Student: The target is a DUF1722 domain-containing protein from Bacillaceae.

Target sequence: MCVNTNRMDEEKLVLKTAQAVWAANKYFILACSQQNYQNIRQYLRPDVKEFNVAYQLMEETDSRFRNVPSAQLPQIINALQHIAGYFKKQLPAGAKQNLNVLIRQSPGQAIRELEQLAVIHHVDYLLYSRLWERLRGRPFHEVPYRLKHQGKKFPQSSLYWMGDHVVCQV

Starting minibinder: NDDDEKKKIEERLKRMAKKIRTRKDLLEYFEYAEKNGVDAFSSFVLIILHGMKNMSPELQKAFRRIRRAGGENYREVLAQ

Computed backbone of the complex, before any changes:
Amino acid sequence: MCVNTNRMDEEKLVLKTAQAVWAANKYFILACSQQNYQNIRQYLRPDVKEFNVAYQLMEETDSRFRNVPSAQLPQIINALQHIAGYFKKQLPAGAKQNLNVLIRQSPGQAIRELEQLAVIHHVDYLLYSRLWERLRGRPFHEVPYRLKHQGKKFPQSSLYWMGDHVVCQV
Amino acid sequence: NDDDEKKKIEERLKRMAKKIRTRKDLLEYFEYAEKNGVDAFSSFVLIILHGMKNMSPELQKAFRRIRRAGGENYREVLAQ
Repeated sequence: MCVNTNRMDEEKLVLKTAQAVWAANKYFILACSQQNYQNIRQYLRPDVKEFNVAYQLMEETDSRFRNVPSAQLPQIINALQHIAGYFKKQLPAGAKQNLNVLIRQSPGQAIRELEQLAVIHHVDYLLYSRLWERLRGRPFHEVPYRLKHQGKKFPQSSLYWMGDHVVCQV
Repeated sequence: NDDDEKKKIEERLKRMAKKIRTRKDLLEYFEYAEKNGVDAFSSFVLIILHGMKNMSPELQKAFRRIRRAGGENYREVLAQ
């Protein structure tokens, strides 16, 4: 059991947790501000070495999105179009055209189609995004993030950010 | 050209964030952000990304207190 370990004392774990929190929220951040999306994306590249900056960014991102209201329709459409770009090479031309029309005319159906594409193509970071719950109208709850394992460095466990420390749970 | 104006405001905030050293600098940063309608998340992220590593521990503590209140108390926190 590893519930009470890694209380901000391991730089690699905190950095990986910050990247996972970013991955879970980045499309909702994009829906709110393309500038902030780009600024944070450039900073959280894999070679970032500033532990305290990564920790504070993780804390601020997590705190801010627990209380953000549901995304508005224009912001939803913008985020869906950006997400659809991930699949442009995997989709036949007809399917791509249909998806683009669907996003504008029926965003609710587009959400379901895009989520299914993430399943089919095994795009885990899209599957773990809080965007899907917010787009389906589910309320944001104050629960720990469910973080995917980061390969062999963090095996067999889910990482949870509790607001001020990381919890590892098997 | 509202997008160009927003870009100019954020670039100036980025430059200001890099120069934050004192409580006065941080106060001026938030006053500029408030005057120009920059949302709290954007204003905090720019300091975290570009300025926080150059701030003293006491200034970082004040900044954290401001963040936890959503930014509304920055004048009180920075007034001493």

Tutor: All structures and effects on binding here come from a model, with no experiment behind them.

Student: The binder's Ile48 packs against the target's Gln56, Leu57 and Glu60, and its Met52 against Val53 and Gln56. Its Arg67 hydrogen-bonds to Gln56 and forms salt bridges with Glu59 and Glu60. Does Ile48Thr/Met52Arg/Arg67Lys undermine what the starting design does well?

Tutor: Yes, severely, by prediction, and no reliable complex emerges. Two greasy side chains turn polar while arginine loses its branched, hydrogen-bonding tip, so any of the three could be responsible.

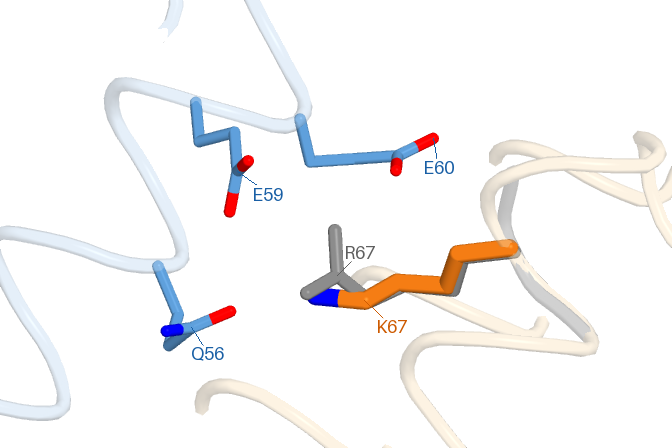
Arg67Lys overlaid near the target's Gln56, Glu59 and Glu60, with the old side chain gray, the new one orange and target residues blue. Each close-up shows one of several predicted models, with close polar atoms joined by dashes; the text counts only contacts that most of the models share.

Student: The binder's Glu10 rests on the target's Gln35, its Gln60 grazes Asn52, and its Ile48 covers Gln56, Leu57 and Glu60. Is Glu10Val/Ile48Tyr/Gln60Asn expected to increase affinity?

Tutor: No, a large decrease is expected, with the binder's placement uncertain. Tyrosine may fit poorly where isoleucine sits, but the other substitutions could also contribute.

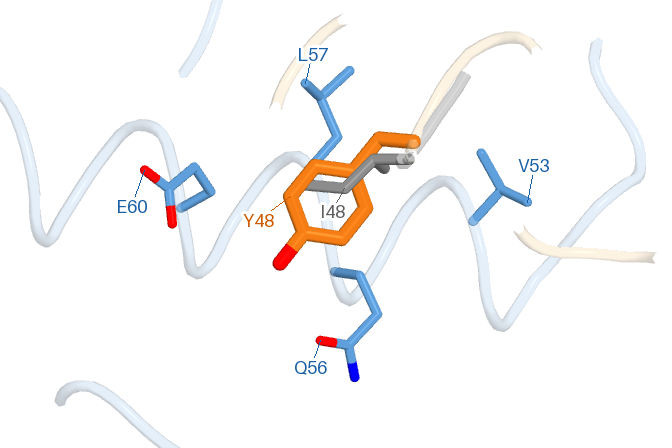
Ile48Tyr overlaid beside the target's Val53, Gln56, Leu57 and Glu60.

Student: Phe41, on the binder's third helix, touches the target's Ile29, Ile40, Glu60, Arg64 and Phe65. Does the Phe41Tyr variant lose affinity?

Tutor: No, it gains a great deal of predicted affinity and becomes the working design. The ring still packs on the target's Glu60, Arg64 and Phe65, though no longer on the two isoleucines, and Tyr41 hydrogen-bonds to Asn36. The binder's Val45 also picks up the target's Leu57. The added hydroxyl probably suits a site offering both a packing surface and a polar partner.

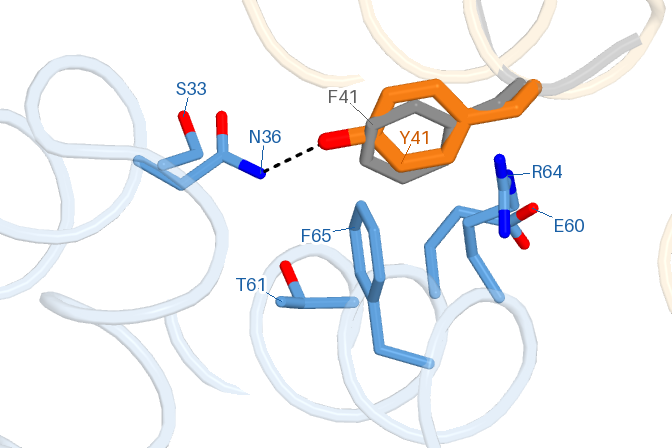
Phe41Tyr among the target's Asn36, Glu60, Arg64 and Phe65.

Student: The binder's Phe44 lies on the target's Glu60, its Lys53 brushes Glu50 and Val53, and its Arg67 holds Gln56, Glu59 and Glu60. Can I order Phe44Gly/Lys53His/Arg67Asn without worrying about losing binding?

Tutor: No, predicted binding drops sharply, and the model cannot place the binder with confidence. Glycine removes the ring and tends to loosen helices, while asparagine cannot form salt bridges. Their separate costs are unknown.

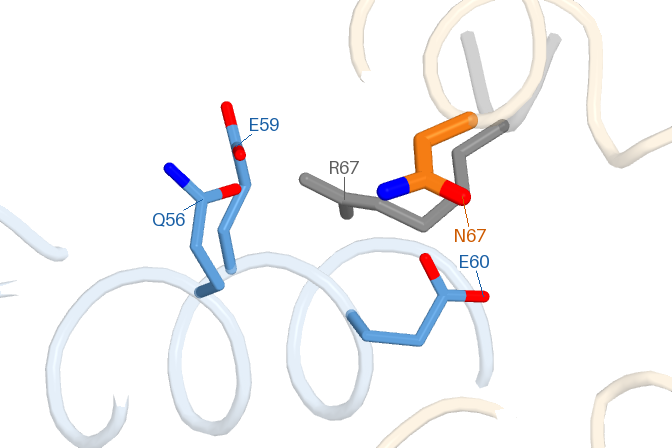
Arg67Asn overlaid near the target's Gln56, Glu59 and Glu60.

Student: Suppose Phe44Trp/Val45Leu/Arg67Pro were present, changing the binder's contacts with the target's Glu60, with Leu57, and with the Gln56, Glu59 and Glu60 cluster, respectively. Would this be a poorer binder?

Tutor: Yes, a much poorer one in the prediction, with no dependable arrangement. Proline removes the charge and probably distorts the fourth helix, though the two larger side chains might also crowd the interface.

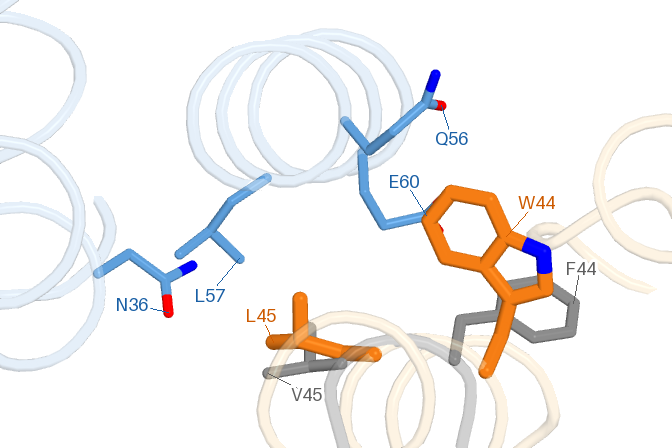
Phe44Trp and Val45Leu overlaid by the target's Asn36, Gln56, Leu57 and Glu60.

Student: The binder's Tyr41 bonds to the target's Asn36 and packs on Glu60, Arg64 and Phe65. Its Val45 touches Leu57, and its Leu49 touches Asn39. Imagine a version differing only by Tyr41Phe/Val45Ile/Leu49Pro. How would its affinity compare?

Tutor: Its computed affinity is far below the working design's, and its position is unresolved. The helpful hydroxyl is gone, and proline may kink the main binding helix. That leaves little to conclude about Ile45.

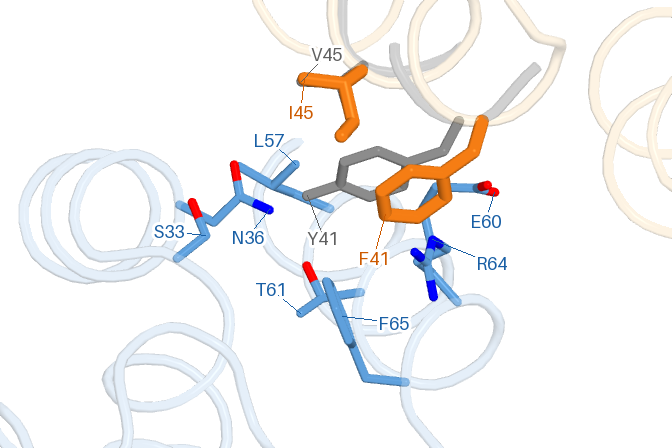
Tyr41Phe and Val45Ile overlaid near the target's Asn36, Leu57, Glu60 and Phe65.

Student: The binder's Ile48 and Met52 together cover the target's Val53, Gln56, Leu57 and Glu60, beside Arg67's salt bridges. Does Ile48Ala/Met52Phe/Arg67Lys undermine the working design?

Tutor: Yes, it is predicted to do so badly, leaving no trustworthy complex. Alanine offers less packing surface, phenylalanine is stiffer than methionine, and lysine keeps the charge with fewer hydrogen-bond donors. Each is a plausible cause.

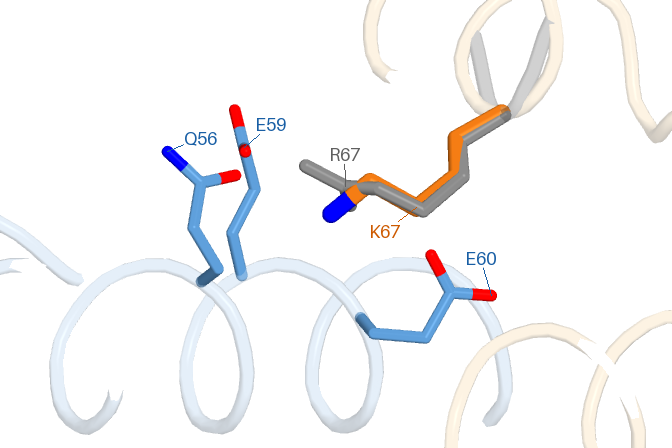
Arg67Lys overlaid beside the target's Gln56, Glu59 and Glu60.

Student: Is Arg67Tyr alone, replacing the binder's link to the target's Gln56, Glu59 and Glu60, expected to increase affinity?

Tutor: No, a steep decrease is expected, and the docking becomes uncertain. Here the loss belongs to one position. Tyrosine can hydrogen-bond but has no positive charge for the two glutamates. Since the lysine variants also fare badly, arginine's reach and shape may matter too, although those carry other substitutions.

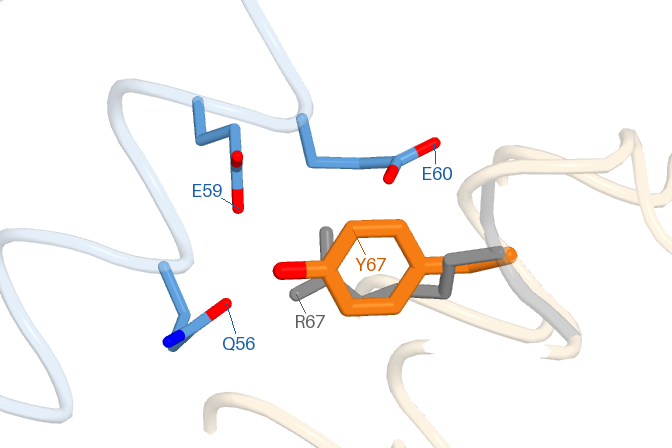
Arg67Tyr overlaid against the target's Gln56, Glu59 and Glu60.

Student: The binder's Asn1 and Lys6 make no lasting target contact, whereas its Ile48 packs on Gln56, Leu57 and Glu60. Does the Asn1Asp/Lys6Glu/Ile48Tyr variant lose affinity?

Tutor: Yes, much of the predicted affinity is lost, along with any clear binding mode. Tyr48 is the likeliest cause, being the only interface change and appearing in two poor variants. Still, the added negative charge could affect the fold or repel the target's acidic patch.

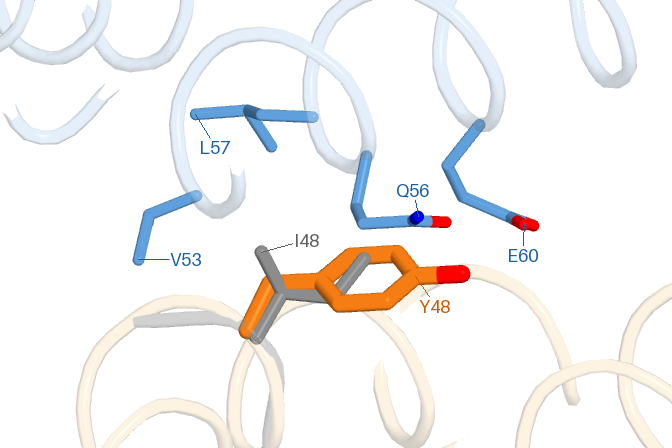
Ile48Tyr overlaid near the target's Gln56, Leu57 and Glu60.

Student: The binder's Val45 meets the target's Leu57, its Met52 meets Val53 and Gln56, and its Arg64 only skims Gln56. Can I order Val45Arg/Met52Asn/Arg64His without risking binding?

Tutor: No, binding is predicted to fall a long way, and no convincing complex forms. A long, charged side chain at 45 and a short, polar one at 52 probably suit the target's leucine and valine poorly, but neither is tested alone.

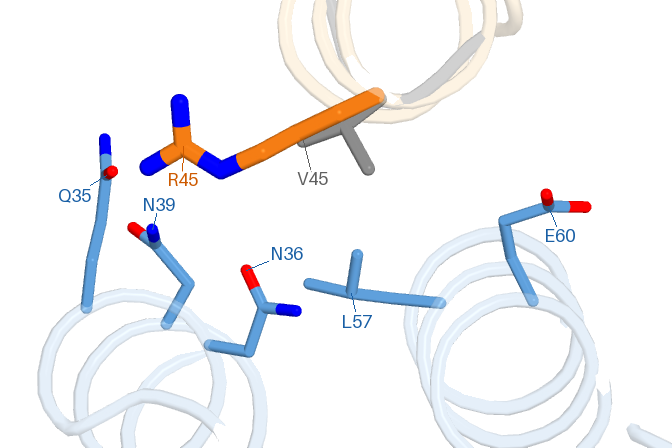
Val45Arg overlaid among the target's Asn36, Asn39, Leu57 and Glu60.

Student: The binder's Lys53 makes only glancing contact with the target's Glu50 and Val53. Suppose Lys53Gly were present. Would the binder be poorer?

Tutor: Yes, far poorer by prediction. Gly53 has no stable target contact, the binder shifts, and its Tyr41 loses the target's Phe65. So light a contact hardly explains so large a loss. Glycine may destabilize the third helix, or lysine's attraction to Glu50 may help position it.

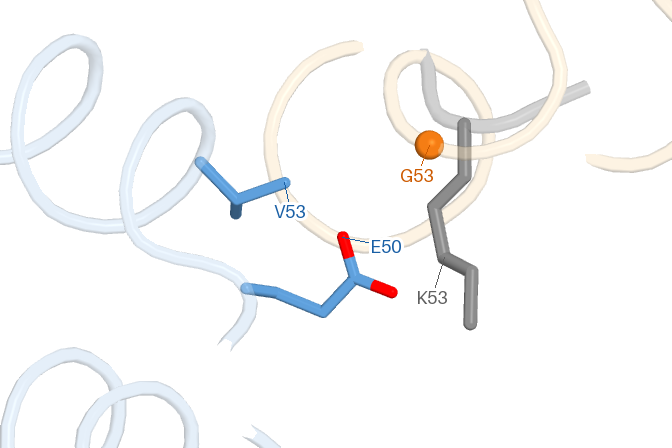
Lys53Gly near the target's Glu50 and Val53.

Student: The binder's Phe44 packs on the target's Glu60. Imagine a version differing only by Phe44Leu. How would its affinity compare?

Tutor: It is modelled as much lower, with no well-defined placement. Leucine is also hydrophobic, so greasiness alone seems insufficient. The flat ring may cover the glutamate's carbon chain better, or support the binder's own fold.

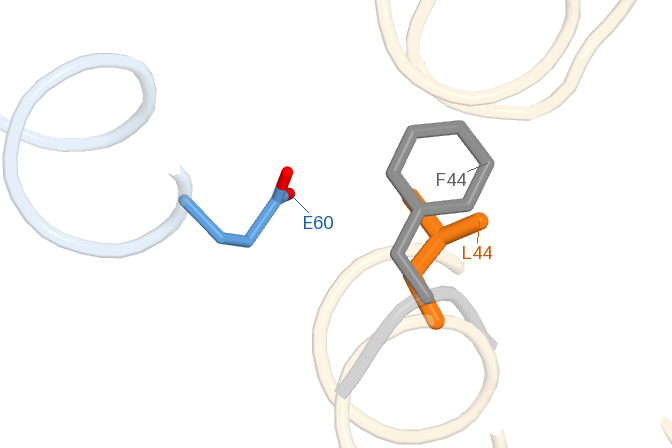
Phe44Leu overlaid beside the target's Glu60.

Student: The binder's Val45 touches the target's Leu57, its Leu49 touches Asn39, and its Tyr74 has no regular target contact. Does Val45Ile/Leu49Ala/Tyr74Trp undermine the working design?

Tutor: No, it builds on it, with a clear predicted gain, and becomes the new working design. Ile45 packs on the target's Asn36 and Glu60. Ala49 takes over the Leu57 contact and makes a backbone hydrogen bond to the target's Tyr43, while Trp74 stays off the interface.

Positions 45 and 49 are about one helical turn apart, so enlarging one and shrinking the other may seat the helix better. The earlier poor showing of Ile45 may then reflect its companions, but no single substitution can take the credit here.

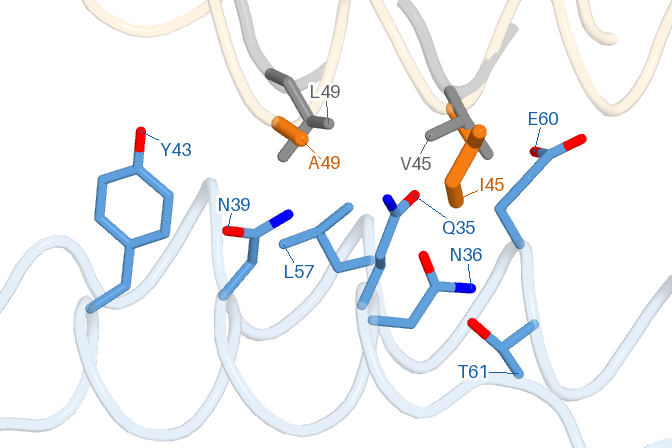
Val45Ile and Leu49Ala among the target's Asn36, Tyr43, Leu57 and Glu60.

Student: The binder's Ile45 now sits against the target's Asn36 and Glu60. Is Ile45Phe expected to increase affinity?

Tutor: No, a major decrease is expected, and the model settles on no firm complex. The space probably accommodates a compact, branched side chain such as valine or isoleucine better than a rigid ring.

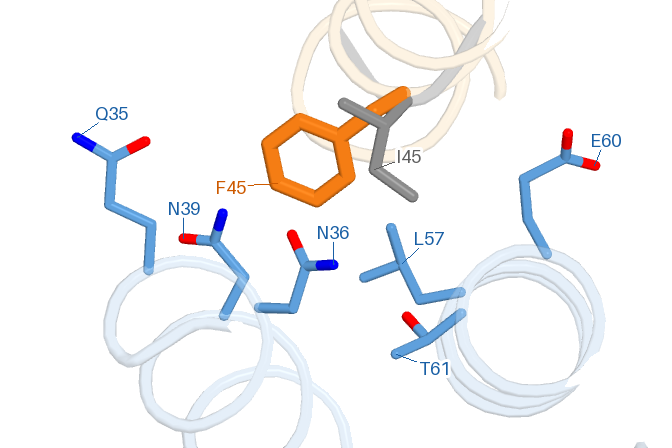
Ile45Phe overlaid near the target's Asn36, Leu57 and Glu60.

Student: The binder's Phe44 rests on the target's Glu60, its Lys53 now packs on Glu50, and its Arg64 grazes Gln56. Does the Phe44Leu/Lys53Thr/Arg64Glu variant lose affinity?

Tutor: Yes, the predicted loss is large and the placement unreliable. Phe44Leu alone is already damaging in the previous working design and could suffice. Removing two positive charges and adding a negative one near an acidic surface may compound it.

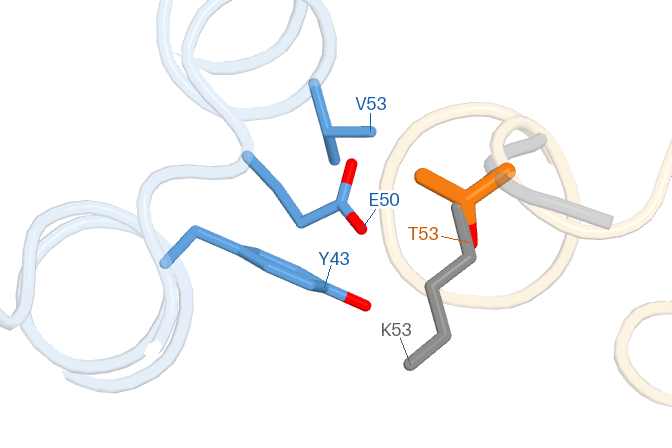
Lys53Thr overlaid by the target's Tyr43, Glu50 and Val53.

Student: The binder's Ile48 still contacts the target's Gln56, Leu57 and Glu60. Can I order Ile48Gln without worrying about binding?

Tutor: No, modelled binding drops heavily, with no credible docked structure. Two of those neighbours are polar, but isoleucine probably packs on their carbon chains as well as on the leucine. Glutamine would bring a flexible, polar group to that surface. The threonine, alanine and tyrosine variants are consistent with a need for a medium-sized hydrophobic residue.

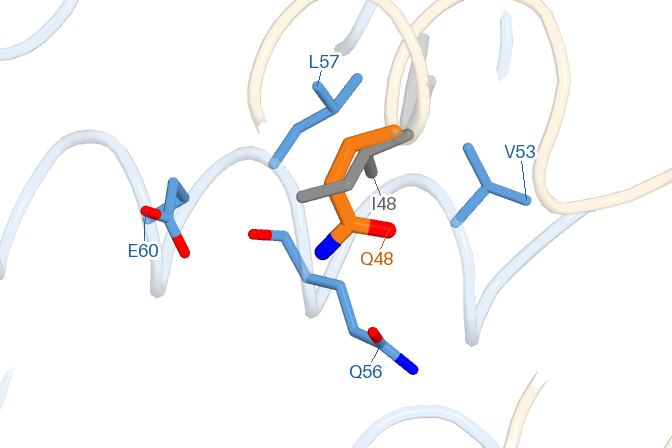
Ile48Gln overlaid against the target's Gln56, Leu57 and Glu60.

Student: The binder's Phe44 covers the target's Glu60, its Arg64 brushes Gln56, and its Arg67 engages Gln56, Glu59 and Glu60. Suppose Phe44Leu/Arg64Tyr/Arg67Ile were present. Would the binder be poorer?

Tutor: Yes, much poorer in the model, and its position is again in doubt. It gives up both Phe44 and Arg67, each costly to replace alone, so little can be learned about Tyr64.

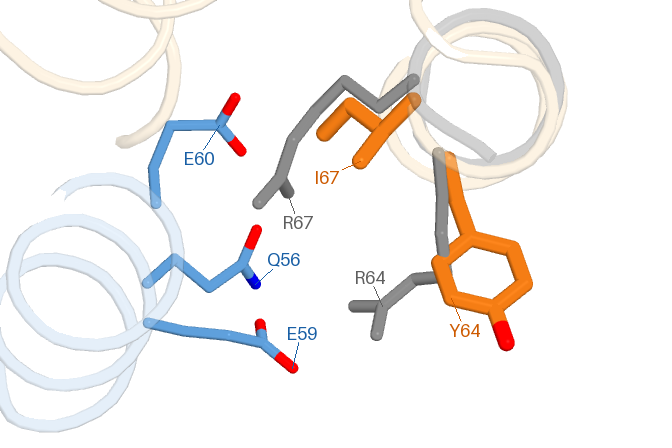
Arg64Tyr and Arg67Ile overlaid near the target's Gln56, Glu59 and Glu60.

Student: Which design is best overall?

Tutor: The one carrying Phe41Tyr/Val45Ile/Leu49Ala/Tyr74Trp. It is predicted to bind far better than the starting design, and its interface is modelled with confidence.

Final sequence: NDDDEKKKIEERLKRMAKKIRTRKDLLEYFEYAEKNGVDAYSSFILIIAHGMKNMSPELQKAFRRIRRAGGENWREVLAQ

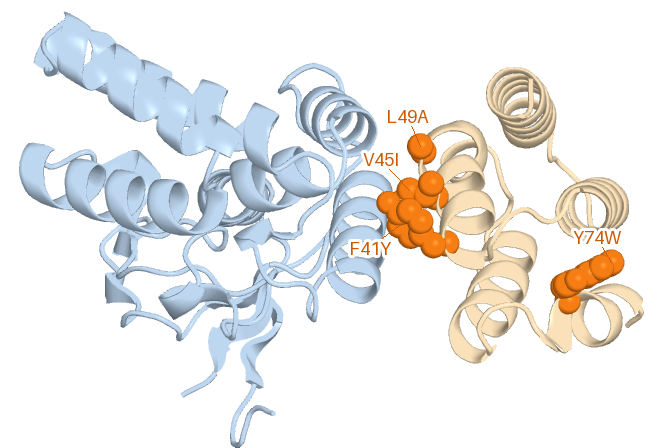
The whole final complex, with the target pale blue, the binder pale orange and the side chains that differ from the start as orange spheres.

Student: What does this target want from a binder?

Tutor: The predictions favor a closely fitting third helix laid across a mostly helical patch of the target. Binder position 41 prefers tyrosine, which packs on the target's Glu60, Arg64 and Phe65 while bonding to Asn36. Position 44 favors phenylalanine over Glu60, and 48 favors isoleucine against Gln56, Leu57 and Glu60. Isoleucine at 45 and a small alanine at 49 do well together, though their evidence is shared with Trp74. Met52 covers the target's Val53 and Gln56, but is never changed alone.

Around that packing, the predictions favor positive charge facing the target's acids: binder Lys53 beside Glu50, and Arg67, from the fourth helix, reaching Gln56, Glu59 and Glu60.

They argue against glycine or proline in the contacting helices, rings or polar side chains at 45 and 48, leucine at 44, and giving up Arg67.